# A helical minibinder for S-adenosylmethionine decarboxylase proenzyme

A binder lying across a β-sheet has to cover greasy and aromatic side chains while finding partners for the charges and backbone groups around them. That was the problem posed by this site on S-adenosylmethionine decarboxylase proenzyme from Desulfobacterales. All structures and outcomes here were computed, and none was measured at the bench.

Target sequence: MNSHEAVTQLNIDCYGCGGDLNNKDQIVRIAERAAKQVGATVLGSGSVSYPARGITAVVFLAESHILVSTYPEYRYAIVEIFMCNSQADPGECWTYLYDYLQPAQISINKEVHYVGNGNGLVLNKASRHIES

Starting binder: DDDDDDDDMRRFLNFLFRRAMSIYPLSAGNGPSRESVALFREILNLIDELSEGSFDDVEARALLREIVRLIQRLYRLARQ

Here is the predicted structure of the unmutated complex.
């Protein structure tokens, strides 16, 4: 009945990327800009370049983050946008990364989790949860 | 461009460590939950593995992604 906070996770495989997949500073700046443009506050960011090629970049927002891992040898990138809906729209964040990465094809997997105490949710008792 | 790669990974791991440390007291509330302790220990273990190990780039990417996801889970426990 009351509004429920939701968390959206976008996992985006980016194929045939035309953007520069090795420039960690630029990728961090794009991710930071994406977060700021959608009204989120950046709490911290960091990146690393791998010896051969590629980078990993992360921007932390309170309970949200943007993570980019690149594989220039395949023209491939993995983008993870984990966003509390009370902070921002993850789709808007994605457009900034899309414009930079310039993928020829993408595959998007979206998961939405409604934060709450379980009221109004149907839970299966026979769920097989092999946890790590 | 790659003459500082070891320093780059160390700086990134320190960044992740500081993020986890800044969250962990919040997740404790009136004392750390078993879940918070377990998550924090796992984060530190993975950071140690990366700082000590000689992982190839594929393995390093996977481990760094796991650390980030664990940090986010730790933050969500702190909100409870």
């Amino acid at each position: 009945m009351n509004s429920h906070e939701a968390v959206t996770q976008l996992n985006i495989d980016c194929y045939g990327c035309g953007g520069d997949l090795n420039n960690k500073d630029q990728i961090v700046r794009i991710a930071e800009r994406a977060a700021k443009q959608v009204g989120a506050t950046v709490l911290g960011s960091g990146s690393v370049s791998y010896p051969a090629r590629g980078i990993t970049a992360v921007v932390f927002l309170a309970e949200s983050h943007i993570l980019v891992s690149t594989y220039p040898e395949y023209r491939y990138a993995i983008v993870e946008i984990f966003m509390c809906n009370s902070q921002a729209d993850p789709g808007e964040c994605w457009t900034y990364l899309y414009d930079y990465l310039q993928p020829a094809q993408i595959s998007i997997n979206k998961e939405v989790h409604y934060v709450g105490n379980g009221n109004g949710l149907v839970l299966n008792k026979a769920s097989r949860h092999i946890e790590s | 461009d790659d003459d500082d790669d070891d320093d780059d990974m160390r700086r990134f791991l320190n960044f992740l460590f500081r993020r986890a440390m800044s969250i962990y007291p919040l997740s404790a509330g009136n004392g750390p939950s078993r879940e918070s302790v377990a998550l924090f220990r796992e984060i530190l273990n993975l950071i140690d593995e990366l700082s000590e190990g000689s992982f190839d780039d594929v393995e390093a990417r996977a481990l760094l992604r796991e650390i980030v996801r664990l940090i986010q889970r730790l933050y969500r426990l702190a909100r409870q």

The 80-residue binder met the sheet with its first and third helices. Each mutant was made from, and compared with, the best design so far, called the template. Replacements always refer to the binder.

## Aspartate 5 to asparagine, phenylalanine 12 to leucine

Asp5 only grazed the target's Ser49, Tyr50 and Pro51, while Phe12 lay across its Gly46, Ser47, Val48, Thr56 and Val58. The mutant ranked worse and could not be placed reliably. Leucine may have covered that shallow patch less well than a ring, though the two replacements were not separated.

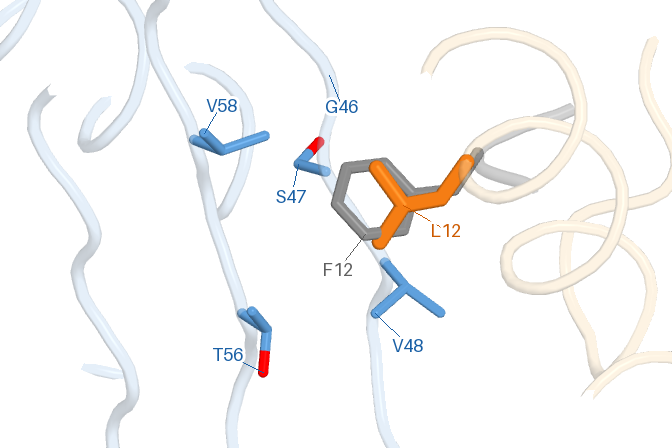
Phenylalanine 12 to leucine near target Gly46, Val48 and Val58, with the old side chain gray, the new one orange and target residues blue. Dashes in these pictures mark polar contacts in a single prediction; a bond that most other predictions lack is treated as absent in the text.

## Arginine 61 to leucine, arginine 76 to leucine

Arg61 rested against the target's Tyr50 and Tyr71 and hydrogen-bonded to the backbone of its Arg53 and Thr70. Arg76 touched target Phe82. Computed binding fell sharply, leaving no trustworthy pose. Leucine cannot make side-chain hydrogen bonds, so position 61 was the likelier cause.

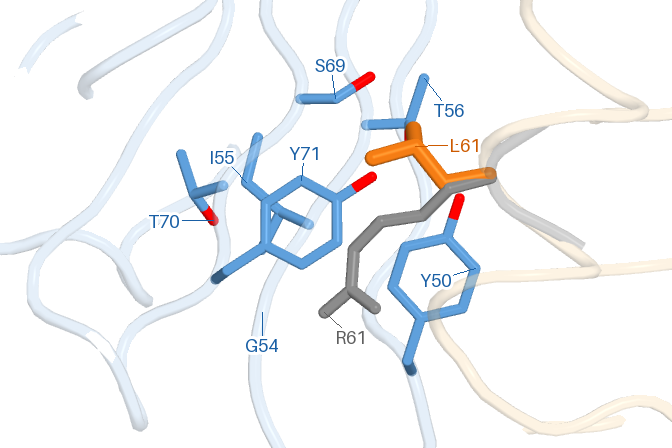
Arginine 61 to leucine, laid onto the template's pose, near target Tyr50, Thr70 and Tyr71.

## Valine 58 to glutamate

The binder's Val58, in the third helix, had no lasting contact with the target. This mutant ranked far worse, and its placement was uncertain. No lost contact explained the result.

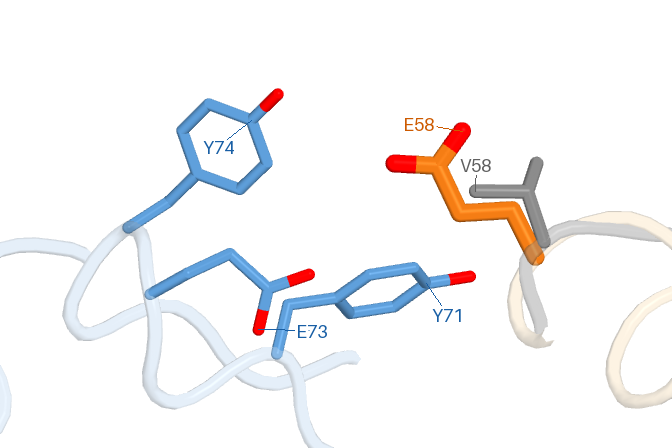
Valine 58 to glutamate, laid onto the template's pose, near target Tyr71, Glu73 and Tyr74.

## Aspartate 2 to glutamine, arginine 79 to glutamate

Asp2 brushed the target's Pro51, and Arg79 formed a salt bridge with its Glu5 and leaned on its Glu63. Predicted affinity decreased greatly, with no dependable pose. A carboxylate at 79 would probably be repelled by those glutamates, although Gln2 could have contributed.

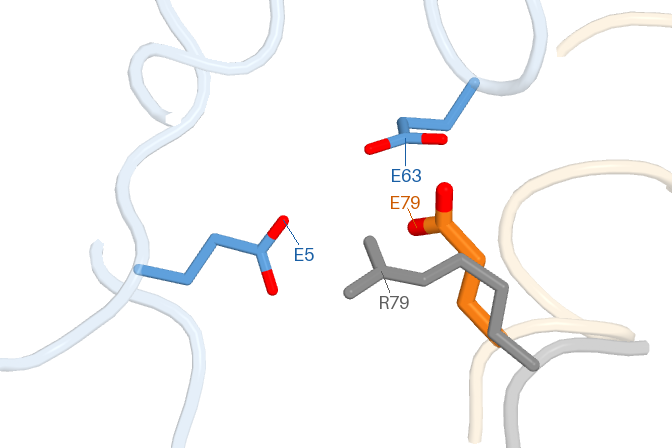
Arginine 79 to glutamate, laid onto the template's pose, near target Glu5 and Glu63.

## Aspartate 57 to phenylalanine

Asp57 sat against the target's Tyr50. The replacement was predicted to boost binding, and the mutant became the template. Phe57 kept that contact and reached target Pro51 and Arg53, suggesting that a ring covered this edge more fully than the short acid.

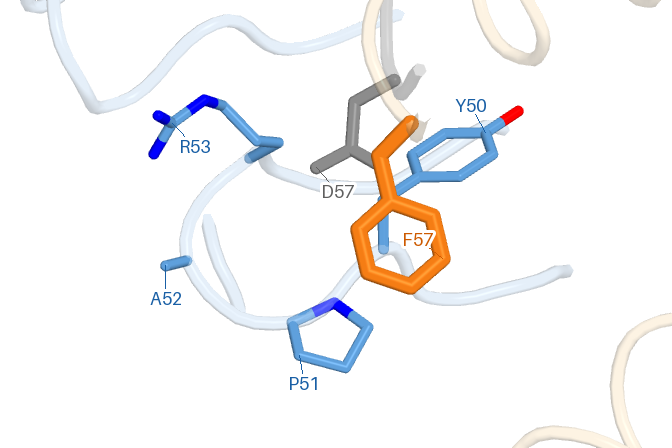
Aspartate 57 to phenylalanine beside target Tyr50, Pro51 and Arg53.

## Leucine 16 to alanine, arginine 76 to lysine

Leu16 packed against the target's Phe60, and Arg76 had started out against its Phe82. The pair ranked far worse and yielded no reliable complex. Alanine may have left a gap over Phe60, but lysine, despite keeping the charge, could not be cleared.

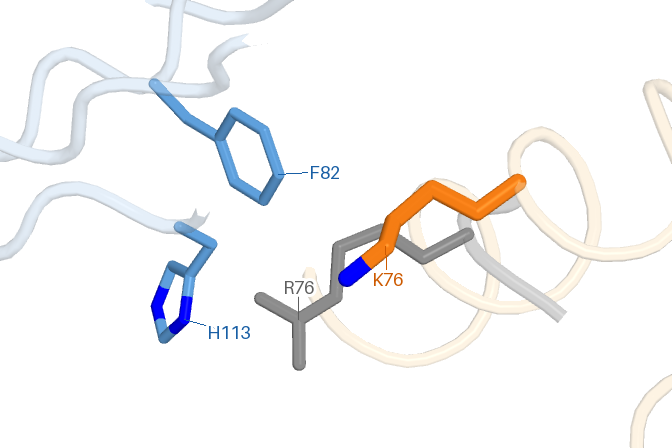
Arginine 76 to lysine near target Phe82 and His113.

## Aspartate 8 to tryptophan, arginine 61 to glutamate

Asp8 paired with the target's Lys24, touched its Val48 and hydrogen-bonded to its Ser49 backbone. Arg61 lay against target Tyr50 and Tyr71, bonded to the Arg53 backbone and formed a salt bridge with Glu73. Computed binding dropped steeply, and no convincing pose emerged. Either replacement might have sufficed, since one removed an ion pair and the other put an acid near Glu73.

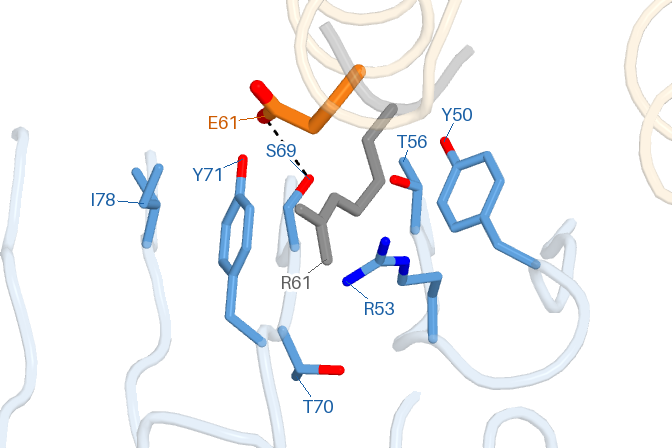
Arginine 61 to glutamate near target Tyr50, Arg53 and Tyr71.

## Glutamine 72 to threonine, tyrosine 75 to glutamine

Gln72 hydrogen-bonded to the target's His65 and touched its Phe82, while Tyr75 leaned on its Glu63. The mutant ranked better, and both replacements were carried forward.

Thr72 kept the His65 bond and met target Ser64, and Gln75 bonded to the backbone of target Leu61 and Ala62. The binder's Arg76 and Arg79 gained contact with Glu63, while its Arg65 and Val68 lost target Ile78 and Leu67, respectively. Smaller polar side chains may have fitted this turn more closely, though neither could be credited alone.

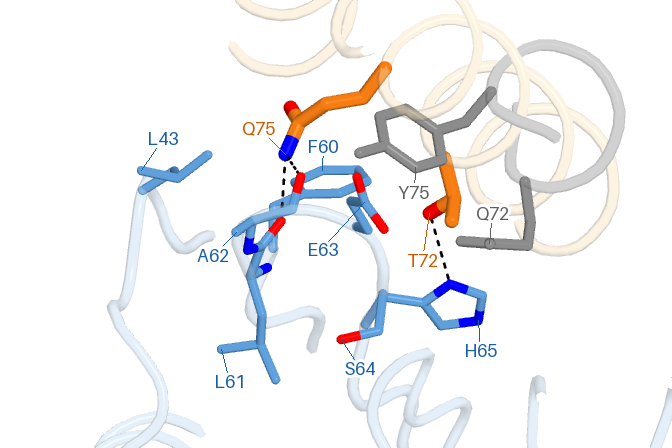
Glutamine 72 to threonine and tyrosine 75 to glutamine beside target Leu61, Ala62, Ser64 and His65.

## Valine 58 to glutamate, in the Thr72 and Gln75 template

The binder's Val58 still made no regular contact. This time predicted affinity was essentially unchanged, and the template stayed. Glu58 found no steady partner, and the binder's Arg65 lost a salt bridge to target Glu80. The earlier penalty apparently depended on the surrounding design.

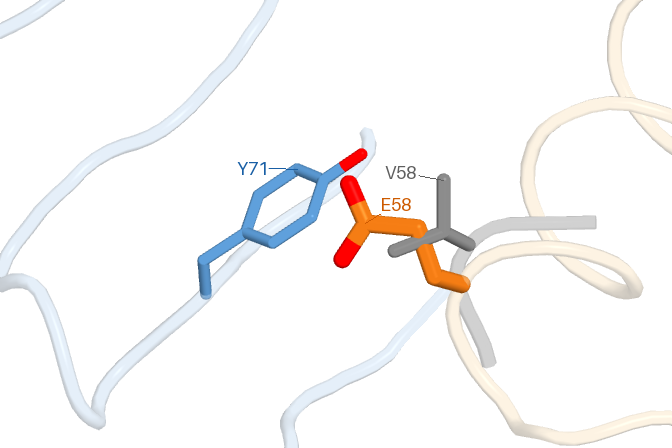
Valine 58 to glutamate near target Tyr71.

## Aspartate 8 to glutamine, isoleucine 71 to lysine

Asp8 held its links to the target's Lys24, Val48 and Ser49, and Ile71 packed against its Phe60. Together the replacements were predicted to diminish binding severely, and the pose became uncertain. Losing the salt bridge and pushing a charge against Phe60 were both plausible causes.

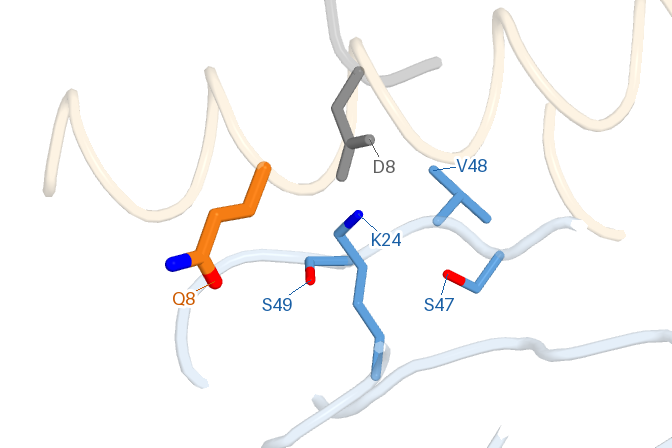
Aspartate 8 to glutamine, laid onto the template's pose, near target Lys24, Val48 and Ser49.

## Arginine 79 to leucine

In this template, Arg79 formed a salt bridge with the target's Glu63. Computed binding held level, and the replacement was not kept. Leu79 still touched Glu63, so the ion pair seemed dispensable. The earlier Glu79 mutant had therefore probably suffered from more than the loss of a positive charge.

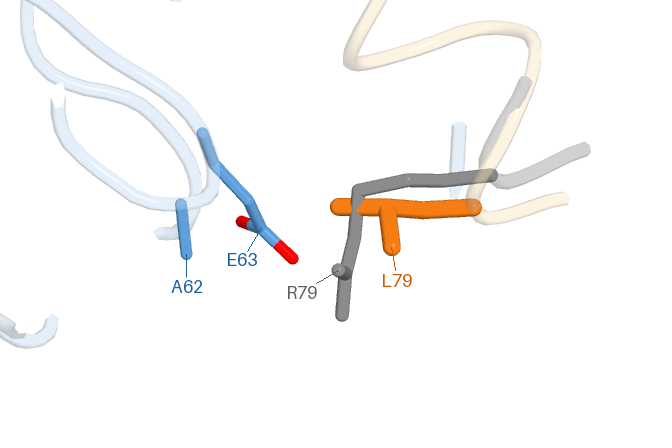
Arginine 79 to leucine beside target Ala62 and Glu63.

## Aspartate 5 to tyrosine, leucine 16 to phenylalanine

Asp5 touched the target's Pro51, and Leu16 its Phe60. Predicted affinity increased, making this mutant the template. Tyr5 spread over target Val48, Tyr50 and Pro51, and Phe16 covered target Val58 as well as Phe60. Both rings plausibly buried more nonpolar surface, in unknown shares.

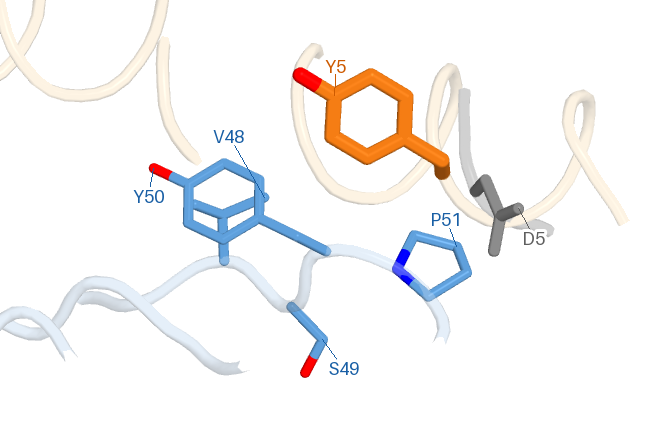
Aspartate 5 to tyrosine beside target Val48, Tyr50 and Pro51.

## Isoleucine 23 to threonine, phenylalanine 57 to glutamate

Ile23 made no persistent contact, whereas Phe57 covered the target's Tyr50, Pro51 and Arg53. The mutant ranked about the same and was set aside.

Thr23 stayed clear of the target, and Glu57 retained only Tyr50. The binder's Arg61 traded its bond to the target's Arg53 backbone for one to Ser69, and its Val68 regained target Leu67. These shifts may have offset the lost packing. The ring at 57, helpful earlier, did not appear essential here.

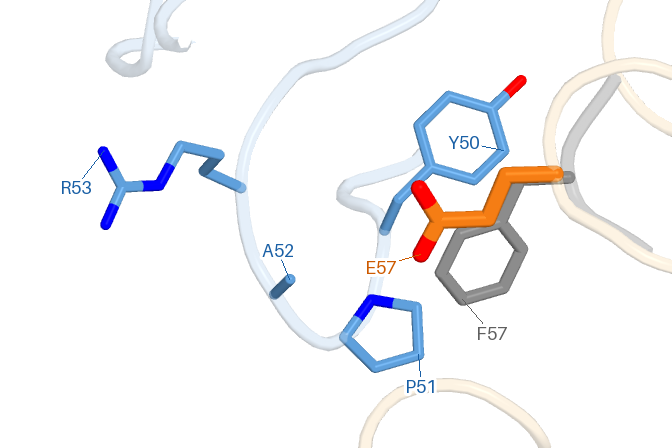
Phenylalanine 57 to glutamate beside target Tyr50, Pro51 and Arg53.

## Arginine 19 to phenylalanine, proline 25 to glutamate

Arg19 lay on the target's Leu43 and Phe60, while Pro25 had no stable contact. Computed binding went up, and both replacements entered the template.

Phe19 touched the same residues, and Glu25 remained off the interface. The binder's Thr72 gained contact with target Glu63, and its Gln75 bonded to that residue's backbone. A neutral ring probably suited the greasy patch better than arginine, but removing proline could also have steadied the first helix.

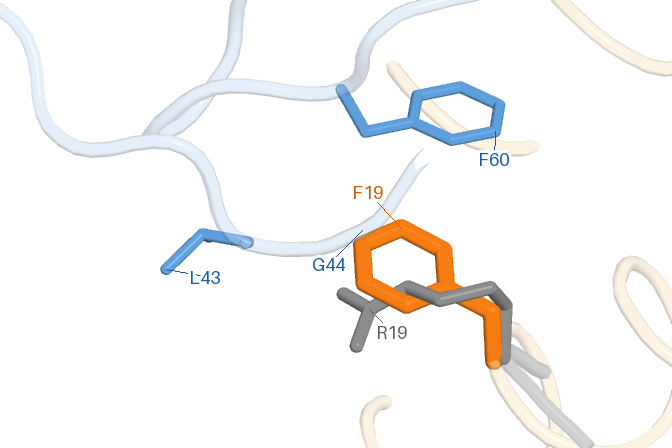
Arginine 19 to phenylalanine beside target Leu43 and Phe60.

## Valine 58 to glutamate, in the Phe19 and Glu25 template

The binder's Val58 again lacked a steady partner. The ranking hardly moved, so valine remained. Glu58 now hydrogen-bonded to target Tyr71, but the binder's Arg65 again lost its salt bridge to target Glu80, and the two effects may have cancelled.

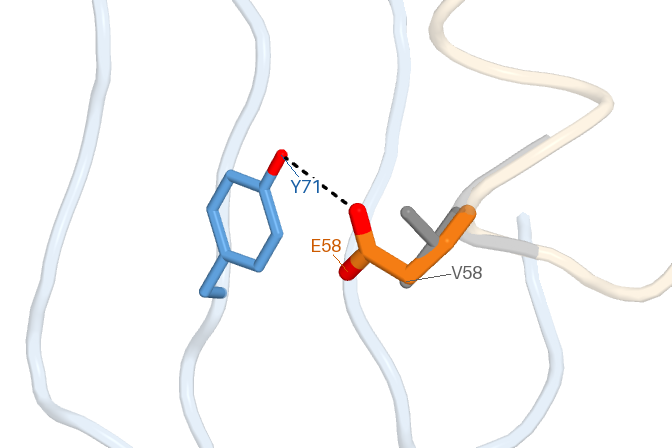
Valine 58 to glutamate beside target Tyr71.

## Phenylalanine 19 to tyrosine, arginine 65 to lysine

Phe19 covered the target's Leu43 and Phe60, and Arg65 touched its Leu67 and paired with its Glu80. Predicted affinity stayed much the same, and the template stood. Tyr19 and Lys65 preserved the packing, but the salt bridge disappeared. The binder's Gln75 gained contact with target Ala62, and its Thr72 lost Glu63. Keeping a ring and a long cation was apparently enough.

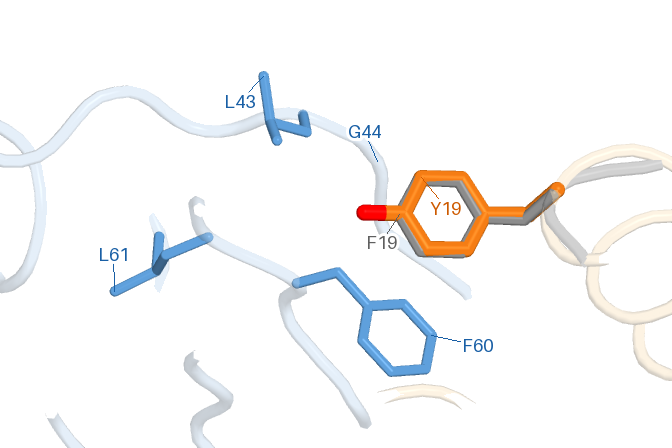
Phenylalanine 19 to tyrosine beside target Leu43 and Phe60.

## The resulting design

The best design was the mutant that introduced Phe19 and Glu25, which also carried Tyr5, Phe16, Phe57, Thr72 and Gln75. It ranked far better than the start, and its interface was modelled with confidence.

Final binder: DDDDYDDDMRRFLNFFFRFAMSIYELSAGNGPSRESVALFREILNLIDELSEGSFDFVEARALLREIVRLITRLQRLARQ

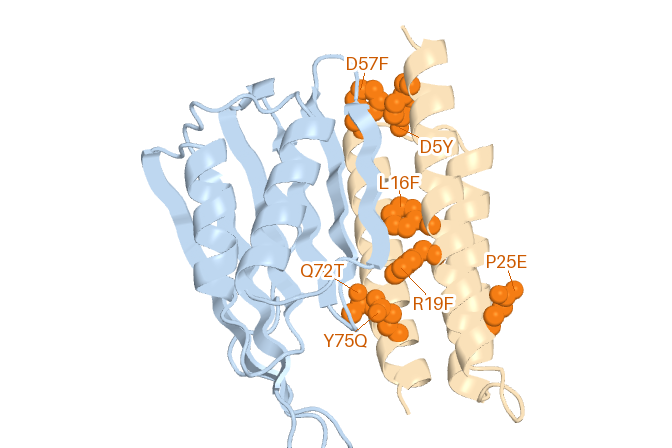
The whole final complex, with the target pale blue, the binder pale orange and side chains that differ from the start as orange spheres.

## What the target wanted

The predictions favored aromatic side chains along the binder's first helix, at positions 5, 12, 15, 16 and 19, covering the target's strand from Leu43 to Pro51 and its neighboring Val58 and Phe60. Binder Val68 and Ile71 completed this nonpolar core. Phe15 and Val68 were never varied, so only their contacts supported them. A ring at 57 helped once but later seemed replaceable.

Around the core, the predictions favored binder Asp8 facing target Lys24, and binder Arg61 reaching past target Tyr50 and Tyr71 to the backbone. Every mutant altering either ranked far worse, although each carried a second replacement, and the same held for binder Arg76. Compact polar residues, Thr72 and Gln75, suited the target's turn from Leu61 to His65. Salt bridges from binder positions 65 and 79 appeared optional.

The computed results argued, mostly through paired replacements, against shrinking binder positions 12 or 16, placing a charge at 71, or putting acids at 61 or 79 near the target's glutamates. Glutamate at binder position 58 never improved the ranking, even when it formed a hydrogen bond.